A nanobody against a Chloroflexota thioredoxin family protein

How can a binder grip a surface where acids, arginines and greasy side chains lie side by side? Burying a charge costs water, while nonpolar patches reward close packing. This was the problem posed by a site spanning loops, strands and helices on a thioredoxin family protein from a Chloroflexota bacterium.

The target sequence was: MRVELLWSAGCPHAREARALVDEVARALRLSPRVAEIAVEDEAAGRRLCFPGSPTIRVDGVDVEPGWEPCSDCTPRCRVYSTPAGLSGLPERGWVERALRSAAP

The starting nanobody was: QVQLVESGGGLVQAGGSLRLSCAASGSISKYNAMGWYRQAPGKQRELVATINMYGLIDYADSVKGRFTISRDNAKNTVYLQMNSLKPEDTAVYYCRHVQQRGGDWHYYWGQGTQVTVSS

In silico complex, binder last:
Amino acid sequence: MRVELLWSAGCPHAREARALVDEVARALRLSPRVAEIAVEDEAAGRRLCFPGSPTIRVDGVDVEPGWEPCSDCTPRCRVYSTPAGLSGLPERGWVERALRSAAP
Amino acid sequence: QVQLVESGGGLVQAGGSLRLSCAASGSISKYNAMGWYRQAPGKQRELVATINMYGLIDYADSVKGRFTISRDNAKNTVYLQMNSLKPEDTAVYYCRHVQQRGGDWHYYWGQGTQVTVSS
């Protein structure tokens, strides 16, 4: 399986998102290939359909349940609406469900 | 349920080209990615190339510059243009479709198409 971490330099939480992926992968005894992709300008944001930093995709699919394509797709900080409230990170459970479903 | 129909495999001499196609039908989620994997005899299935709905592409290092993946979203079809083929590219090529539905990842595989590159 392949995990993509998309991030922008002006936004927090890229390291935390990577740590989240690594921690969940370790707990599941998985060794995903992780690609860290910096989104540097608006053109890159549009090409990558980037909804904001950080974004986690498993096998090319966003981990947020019910994720919809961004309308402007520009580099920006992503805000997740989680059961616990607004967060700069996706829920751990979303990442766990994605990695568990992708595991052989 | 998603059904995958592959075509375009065959026998070709080294240096030649082939174009693979894979059409997906059925309950296609808006949030999907498609791609090609290959398995040579005695080896594990490996990634060749993937592309999502928005054109984000990943290639295996061994095929960069020789293979090009593309997709037609209206037809839910993915293509693999394989140029400068080598005997090492000989394998069964599998189309894969992955989509999220209800928070779960669903993986679908084609039956595979043989690509044989003779020296």

All structures and binding outcomes here were computed, and none was measured. Numbering runs sequentially along each chain, without an antibody scheme. Changed residues always belong to the binder, and the partners they touch to the target. Each design was built on the baseline, the best so far, and compared with it.

We begin in CDR3, with Arg96 to His and Trp105 to Phe. Arg96 had formed a salt bridge with Asp59. Trp105 had hydrogen-bonded to the Val58 backbone and packed against Val58, Val61, Asp62, Val63 and Ala98. Predicted affinity was essentially unaltered, so the baseline stayed. His96 made no steady contact, but Phe105 still covered the valines and alanine, suggesting that nonpolar packing mattered most there.

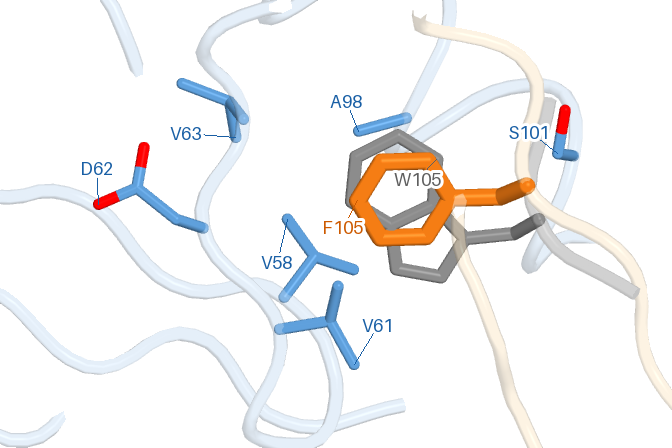
Trp105 to Phe near target Val58, Val61 and Val63, with the old side chain gray, the new orange and target residues blue. Each close-up shows one of several predicted models, with close polar atoms joined by dashes; only those that persist from model to model count as bonds in the text.

Next came Val98 to Thr, at a residue that grazed Asp59 and Val61, with Trp105 to Tyr over the valine patch. If these changes were made, the model said, binding would be severely compromised. No reliable pose emerged. Both added hydroxyls near nonpolar surface, possibly at a cost in desolvation.

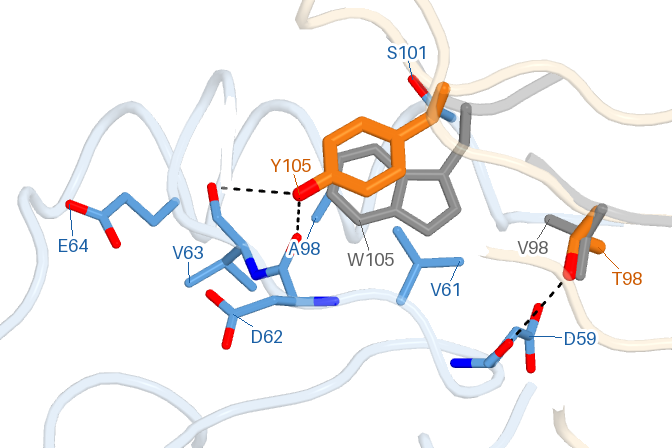
Trp105 to Tyr and Val98 to Thr near target Val61 and Val63.

Arg96 to Asn was paired with Tyr107 to Asn. Both original residues engaged Asp59, the tyrosine through a hydrogen bond and packing that extended to Ala102. The computed verdict was strongly destabilizing. The complex could not be placed confidently, perhaps because short amides could not reach Asp59.

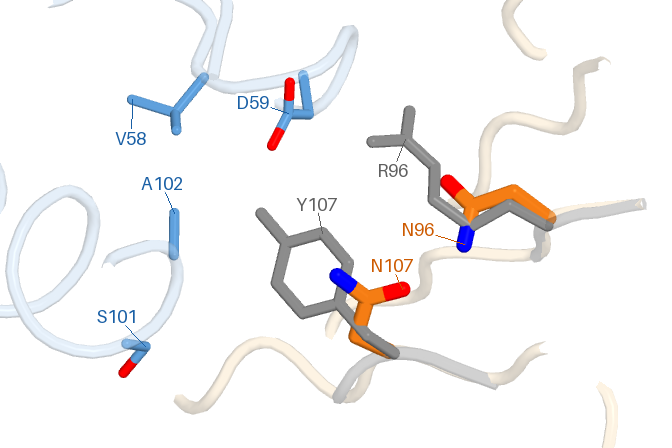
Tyr107 to Asn and Arg96 to Asn, laid onto the baseline pose near target Asp59 and Ala102.

The same two partners of Asp59 then changed differently, Arg96 to Thr and Tyr107 to Asp. This greatly impaired predicted binding and left the pose uncertain. Removing a positive charge and adding a negative one beside a target acid plausibly invited repulsion.

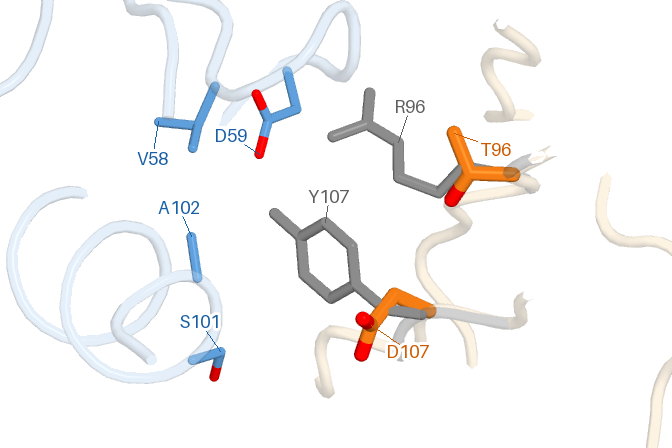
Tyr107 to Asp and Arg96 to Thr, overlaid on the baseline pose beside target Asp59.

In CDR2, Asn52 to Asp accompanied Tyr54 to Gln. Asn52 had brushed Arg57 and Gly60, while Tyr54 rested on Cys49, Trp67 and Pro69. The pair weakened modelled binding, with no trustworthy pose. Glutamine may have been a poor substitute for a flat ring against tryptophan and proline.

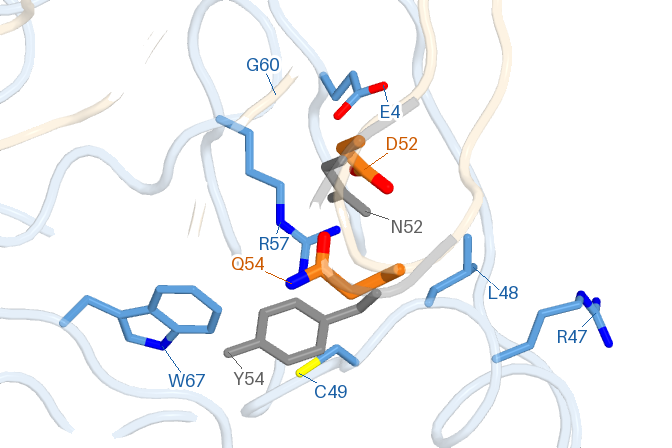
Tyr54 to Gln and Asn52 to Asp near target Cys49, Arg57 and Trp67.

Tyr31 to Leu, in CDR1, came with Arg96 to Asp, at the Asp59 salt bridge. Tyr31 had hydrogen-bonded to Trp67 and Glu68 and packed on both and on Pro69. Carrying these changes, the binder was expected to attach less firmly. Its placement was unresolved, but lost hydrogen bonds and a reversed charge were both plausible causes.

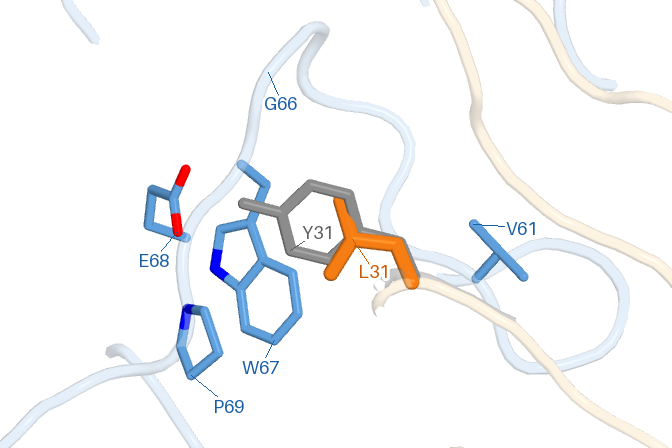
Tyr31 to Leu, superimposed on the baseline pose by target Trp67, Glu68 and Pro69.

Lys30 to Thr and Gly103 to Lys followed. Lys30 had paired with Glu68, and the Gly103 backbone had hydrogen-bonded to Arg97. Predicted affinity fell, and no dependable pose formed. The design probably forfeited a salt bridge while bringing positive charge toward an arginine.

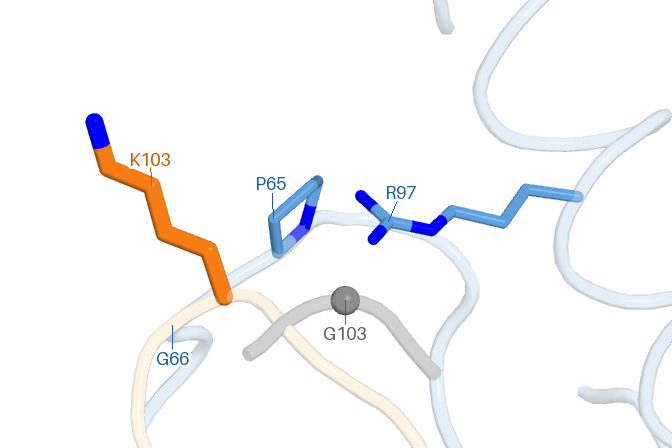
Gly103 to Lys near target Pro65, Gly66 and Arg97.

Tyr31 to Leu returned with Tyr107 to Phe, altering the hydrogen-bond partners of Glu68 and Asp59 respectively. Binding would probably be badly compromised, according to the calculation, which settled on no pose. Neither replacement could donate a side-chain hydrogen bond to those acids.

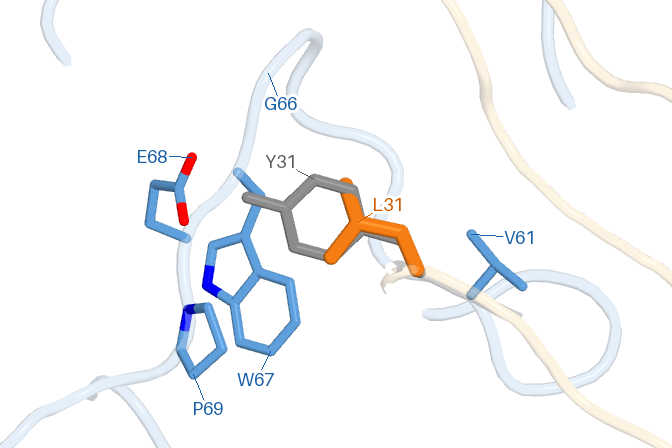
Tyr31 to Leu, laid onto the baseline pose beside target Trp67 and Glu68.

Tyr54 to Met changed the ring lying on Trp67, and Gly102 to Pro changed a residue whose backbone bonded to Arg97. The prediction was sharply destabilizing, without a credible pose. Methionine lacks a flat face, and proline could have distorted CDR3.

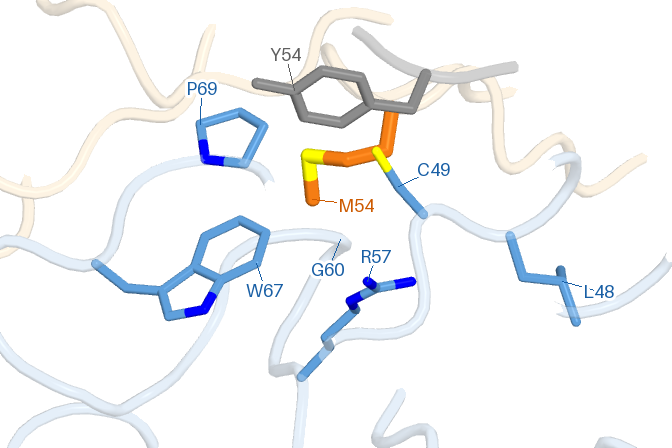
Tyr54 to Met near target Cys49, Trp67 and Pro69.

Asn52 to Asp, near Arg57 and Gly60, was then combined with Gln100 to Asn. Gln100 had hydrogen-bonded to the backbones of Asp62 and Glu64. This pair greatly improved predicted binding and became the baseline. Asn100 kept only the Asp62 bond, and Asp52 packed on Gly60, though close to the like charge of Glu4. The binder's Ala33 also reached Gly60, and its Trp105 gained packing on Arg97 but lost the Val58 hydrogen bond. Snugger seating may have helped, but these mixed contacts did not explain so large a gain.

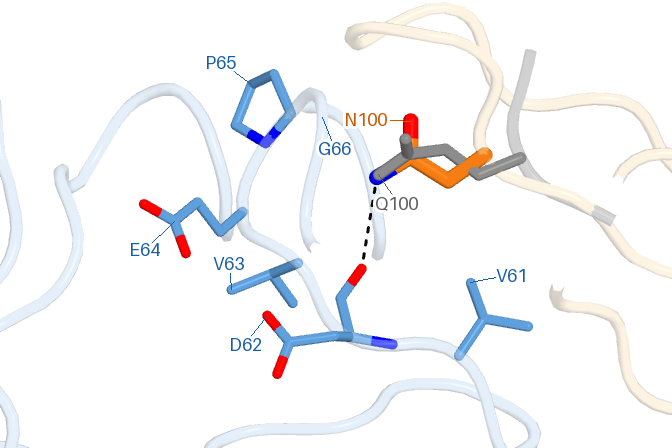
Gln100 to Asn near target Asp62 and Glu64.

Leu56 to Ile, against Glu4 and Leu48, was joined by Trp105 to Tyr on the valine patch. The changes weakened computed binding substantially. Ile56 kept both partners. Tyr105 found backbone hydrogen bonds to Val61 and Asp62 but lost packing on Asp62, Val63 and Arg97. As phenylalanine had seemed tolerable, the hydroxyl was a likelier problem than ring size.

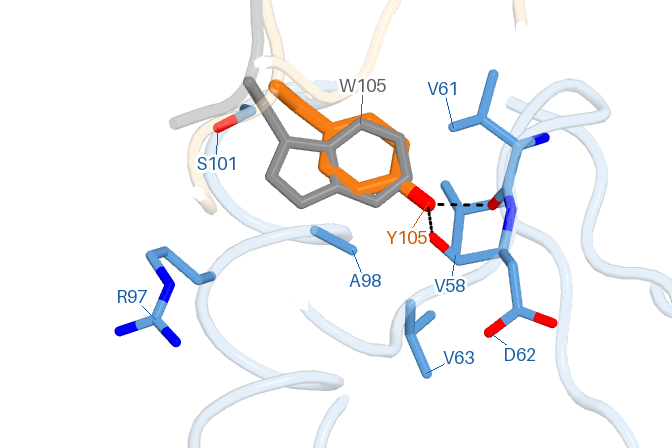
Trp105 to Tyr among target Val58, Val61, Asp62 and Val63.

Then came Tyr31 to Phe and Asn100 to Asp. In this baseline, Tyr31 lay on Trp67 and Pro69, and Asn100 bonded to the Asp62 backbone. The binder was predicted to hold far less firmly. Phe31 retained only Pro69, while Asp100 lost the bond and packed on Val61. A carboxylate cannot donate as an amide does, and probably suited this acidic loop poorly.

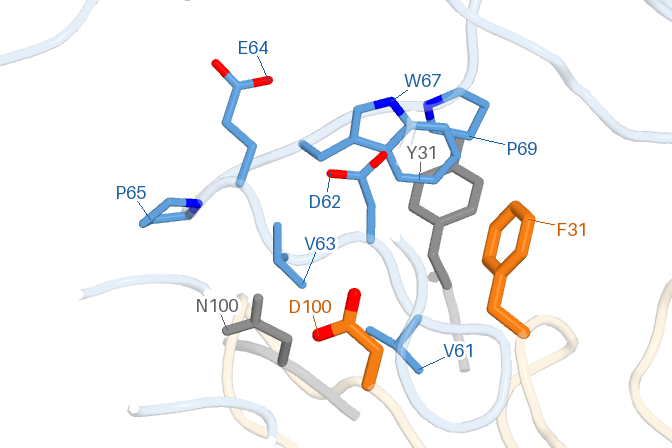
Asn100 to Asp and Tyr31 to Phe near target Val61, Asp62 and Pro69.

Thr50 to Gln was made alongside Asp58 to Tyr. Thr50 had no steady partner, whereas Asp58 formed salt bridges with Arg2 and Arg33. Predicted affinity improved, and both changes entered the baseline. Gln50 reached Asp59, Tyr58 packed on Arg2 and hydrogen-bonded to Arg33, and the binder's Asp52 gained a salt bridge with Arg57. Together these apparently outweighed the lost ion pairs.

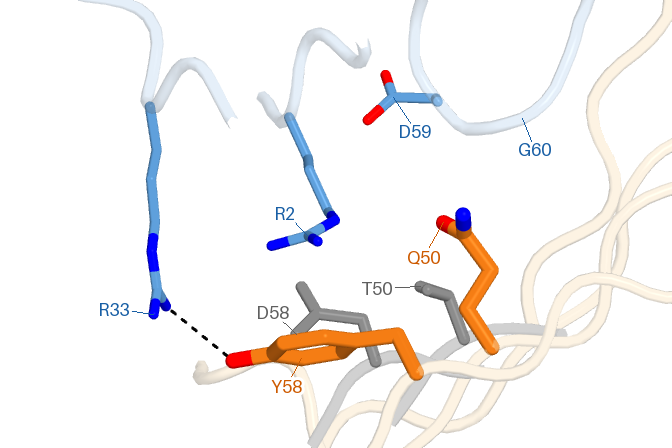
Asp58 to Tyr and Thr50 to Gln near target Arg2, Arg33 and Asp59.

Tyr31 to Phe, at a ring now resting on Glu68 and Pro69, was tried with Asn100 to Gln at the Asp62 backbone contact. With these changes, modelled binding would be much poorer. Phe31 shifted to Gly66 and Trp67. Gln100 regained the Glu64 bond, but the binder's Val98 and Tyr107 lost packing on Val61 and Ser101. Extra hydrogen bonds seemingly did not compensate for altered seating.

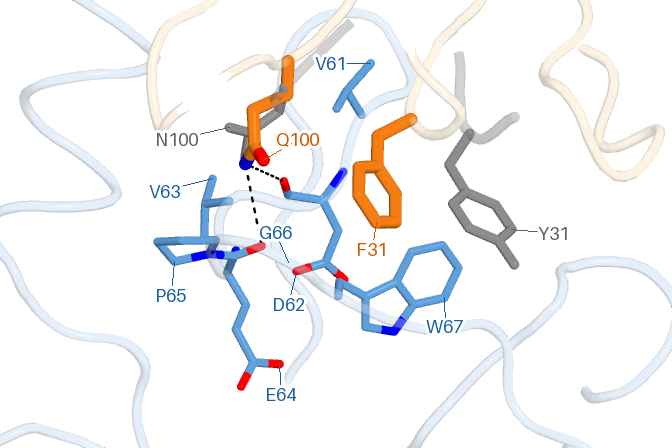
Asn100 to Gln and Tyr31 to Phe near target Asp62, Glu64 and Trp67.

Tyr58 to His and Tyr107 to Phe replaced residues hydrogen-bonded to Arg33 and Asp59 respectively. The computed effect was heavily destabilizing. His58 packed on and bonded to Arg2 but lost Arg33, while Phe107 kept its packing without the Asp59 bond. Either missing hydroxyl could have been responsible.

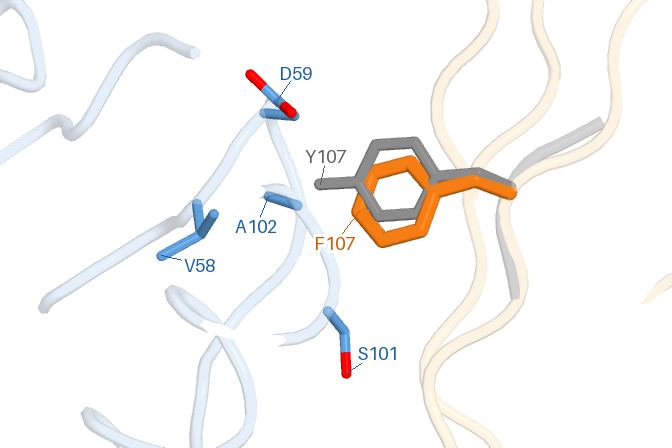
Tyr107 to Phe beside target Asp59, Ser101 and Ala102.

Gln50 to Thr, at a residue touching Asp59, came with His106 to Tyr, which replaced a residue with no steady partner. The pair impaired predicted binding. Neither new side chain engaged the target consistently, so glutamine's lost reach was the simplest explanation.

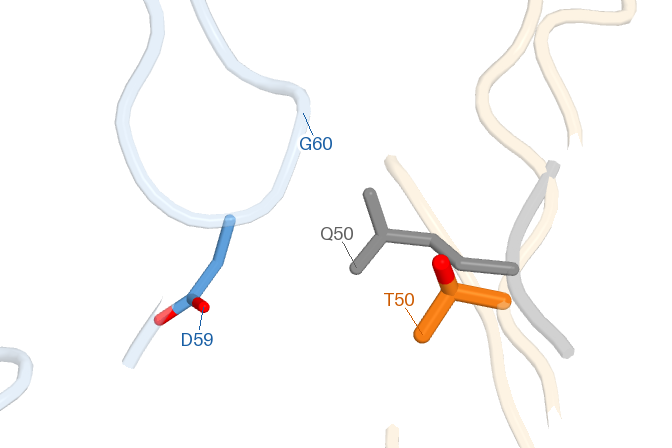
Gln50 to Thr near target Asp59 and Gly60.

Gly102 to Ile altered a glancing contact with Pro65 and Gly66, while Trp105 to Glu altered the ring covering the valines. This weakened expected binding drastically, leaving no convincing pose. Glutamate probably fitted badly on nonpolar surface, and isoleucine may have crowded the loop.

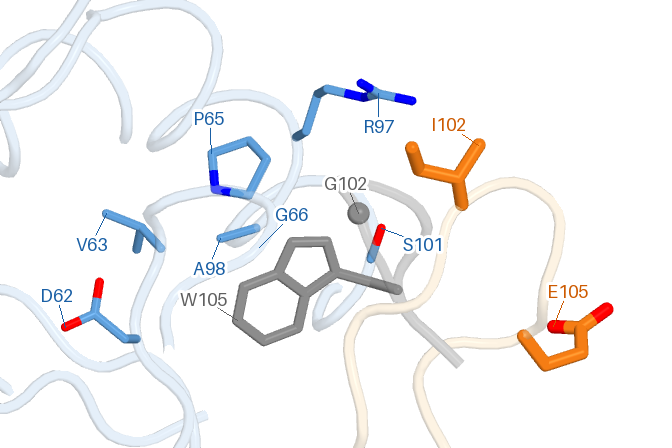
Trp105 to Glu and Gly102 to Ile, overlaid on the baseline pose near target Val63 and Pro65.

Tyr54 to Phe, against Cys49 and Trp67, was paired with Arg96 to Pro, at the Asp59 salt bridge. The binder was predicted to attach much less firmly, and its position was unresolved. Proline may have disturbed the base of CDR3, though the tyrosine's lost hydroxyl could also have mattered.

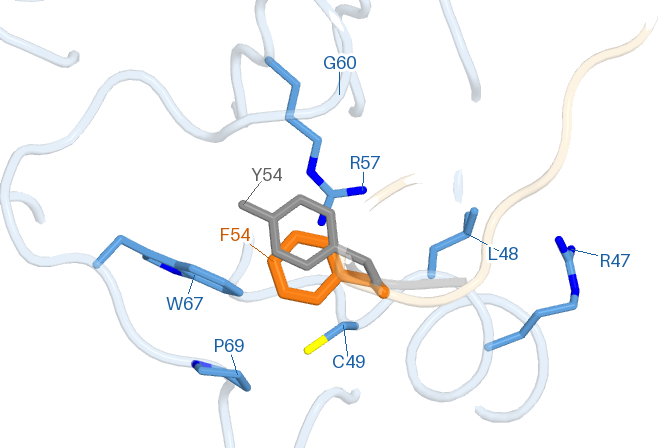
Tyr54 to Phe, laid onto the baseline pose near target Cys49 and Trp67.

Tyr31 to Phe, on Glu68 and Pro69, was combined with Tyr58 to Asp, facing Arg2 and Arg33. Predicted affinity dropped steeply. Asp58 restored both salt bridges and Phe31 added Trp67 to its packing, so the contacts offered no clear explanation.

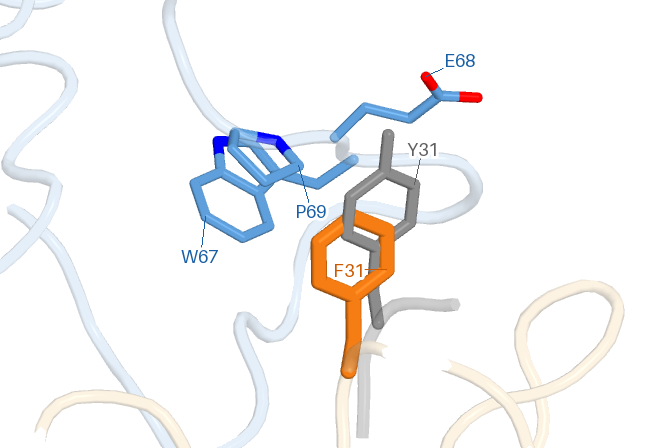
Tyr31 to Phe beside target Trp67, Glu68 and Pro69.

The best design overall carried Thr50 to Gln, Asn52 to Asp, Asp58 to Tyr and Gln100 to Asn. It was predicted to bind far better than the start, with a moderately confident interface.

Its sequence was: QVQLVESGGGLVQAGGSLRLSCAASGSISKYNAMGWYRQAPGKQRELVAQIDMYGLIYYADSVKGRFTISRDNAKNTVYLQMNSLKPEDTAVYYCRHVQNRGGDWHYYWGQGTQVTVSS

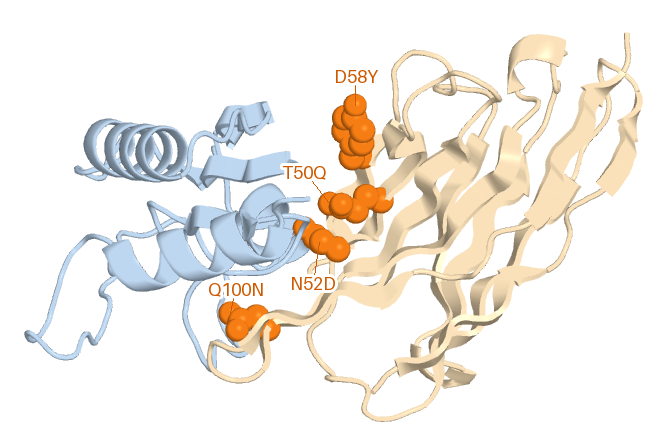
The final complex, with the target pale blue, the binder pale orange and the changed side chains as orange spheres.

What did this target want? Changes always came in pairs, so individual preferences remain inferences. The predictions favored a large nonpolar ring at binder position 105, over the target's valines, and short, neutral Asn100 at the Asp62 backbone. Around target Asp59 they favored the binder's Tyr107, Gln50 and Arg96, although histidine at 96 was tolerated in one pairing. They also favored binder Asp52 near target Arg57, Tyr58 against the target's Arg2 and Arg33, and Tyr31 and Tyr54 along the target's Trp67 to Pro69 loop.

The predictions argued against acids at binder positions 96, 100, 105 and 107, tyrosine at 105, replacing the glycines at 102 and 103, and stripping hydroxyls from the interface tyrosines. More salt bridges or hydrogen bonds did not by themselves mean better predicted binding.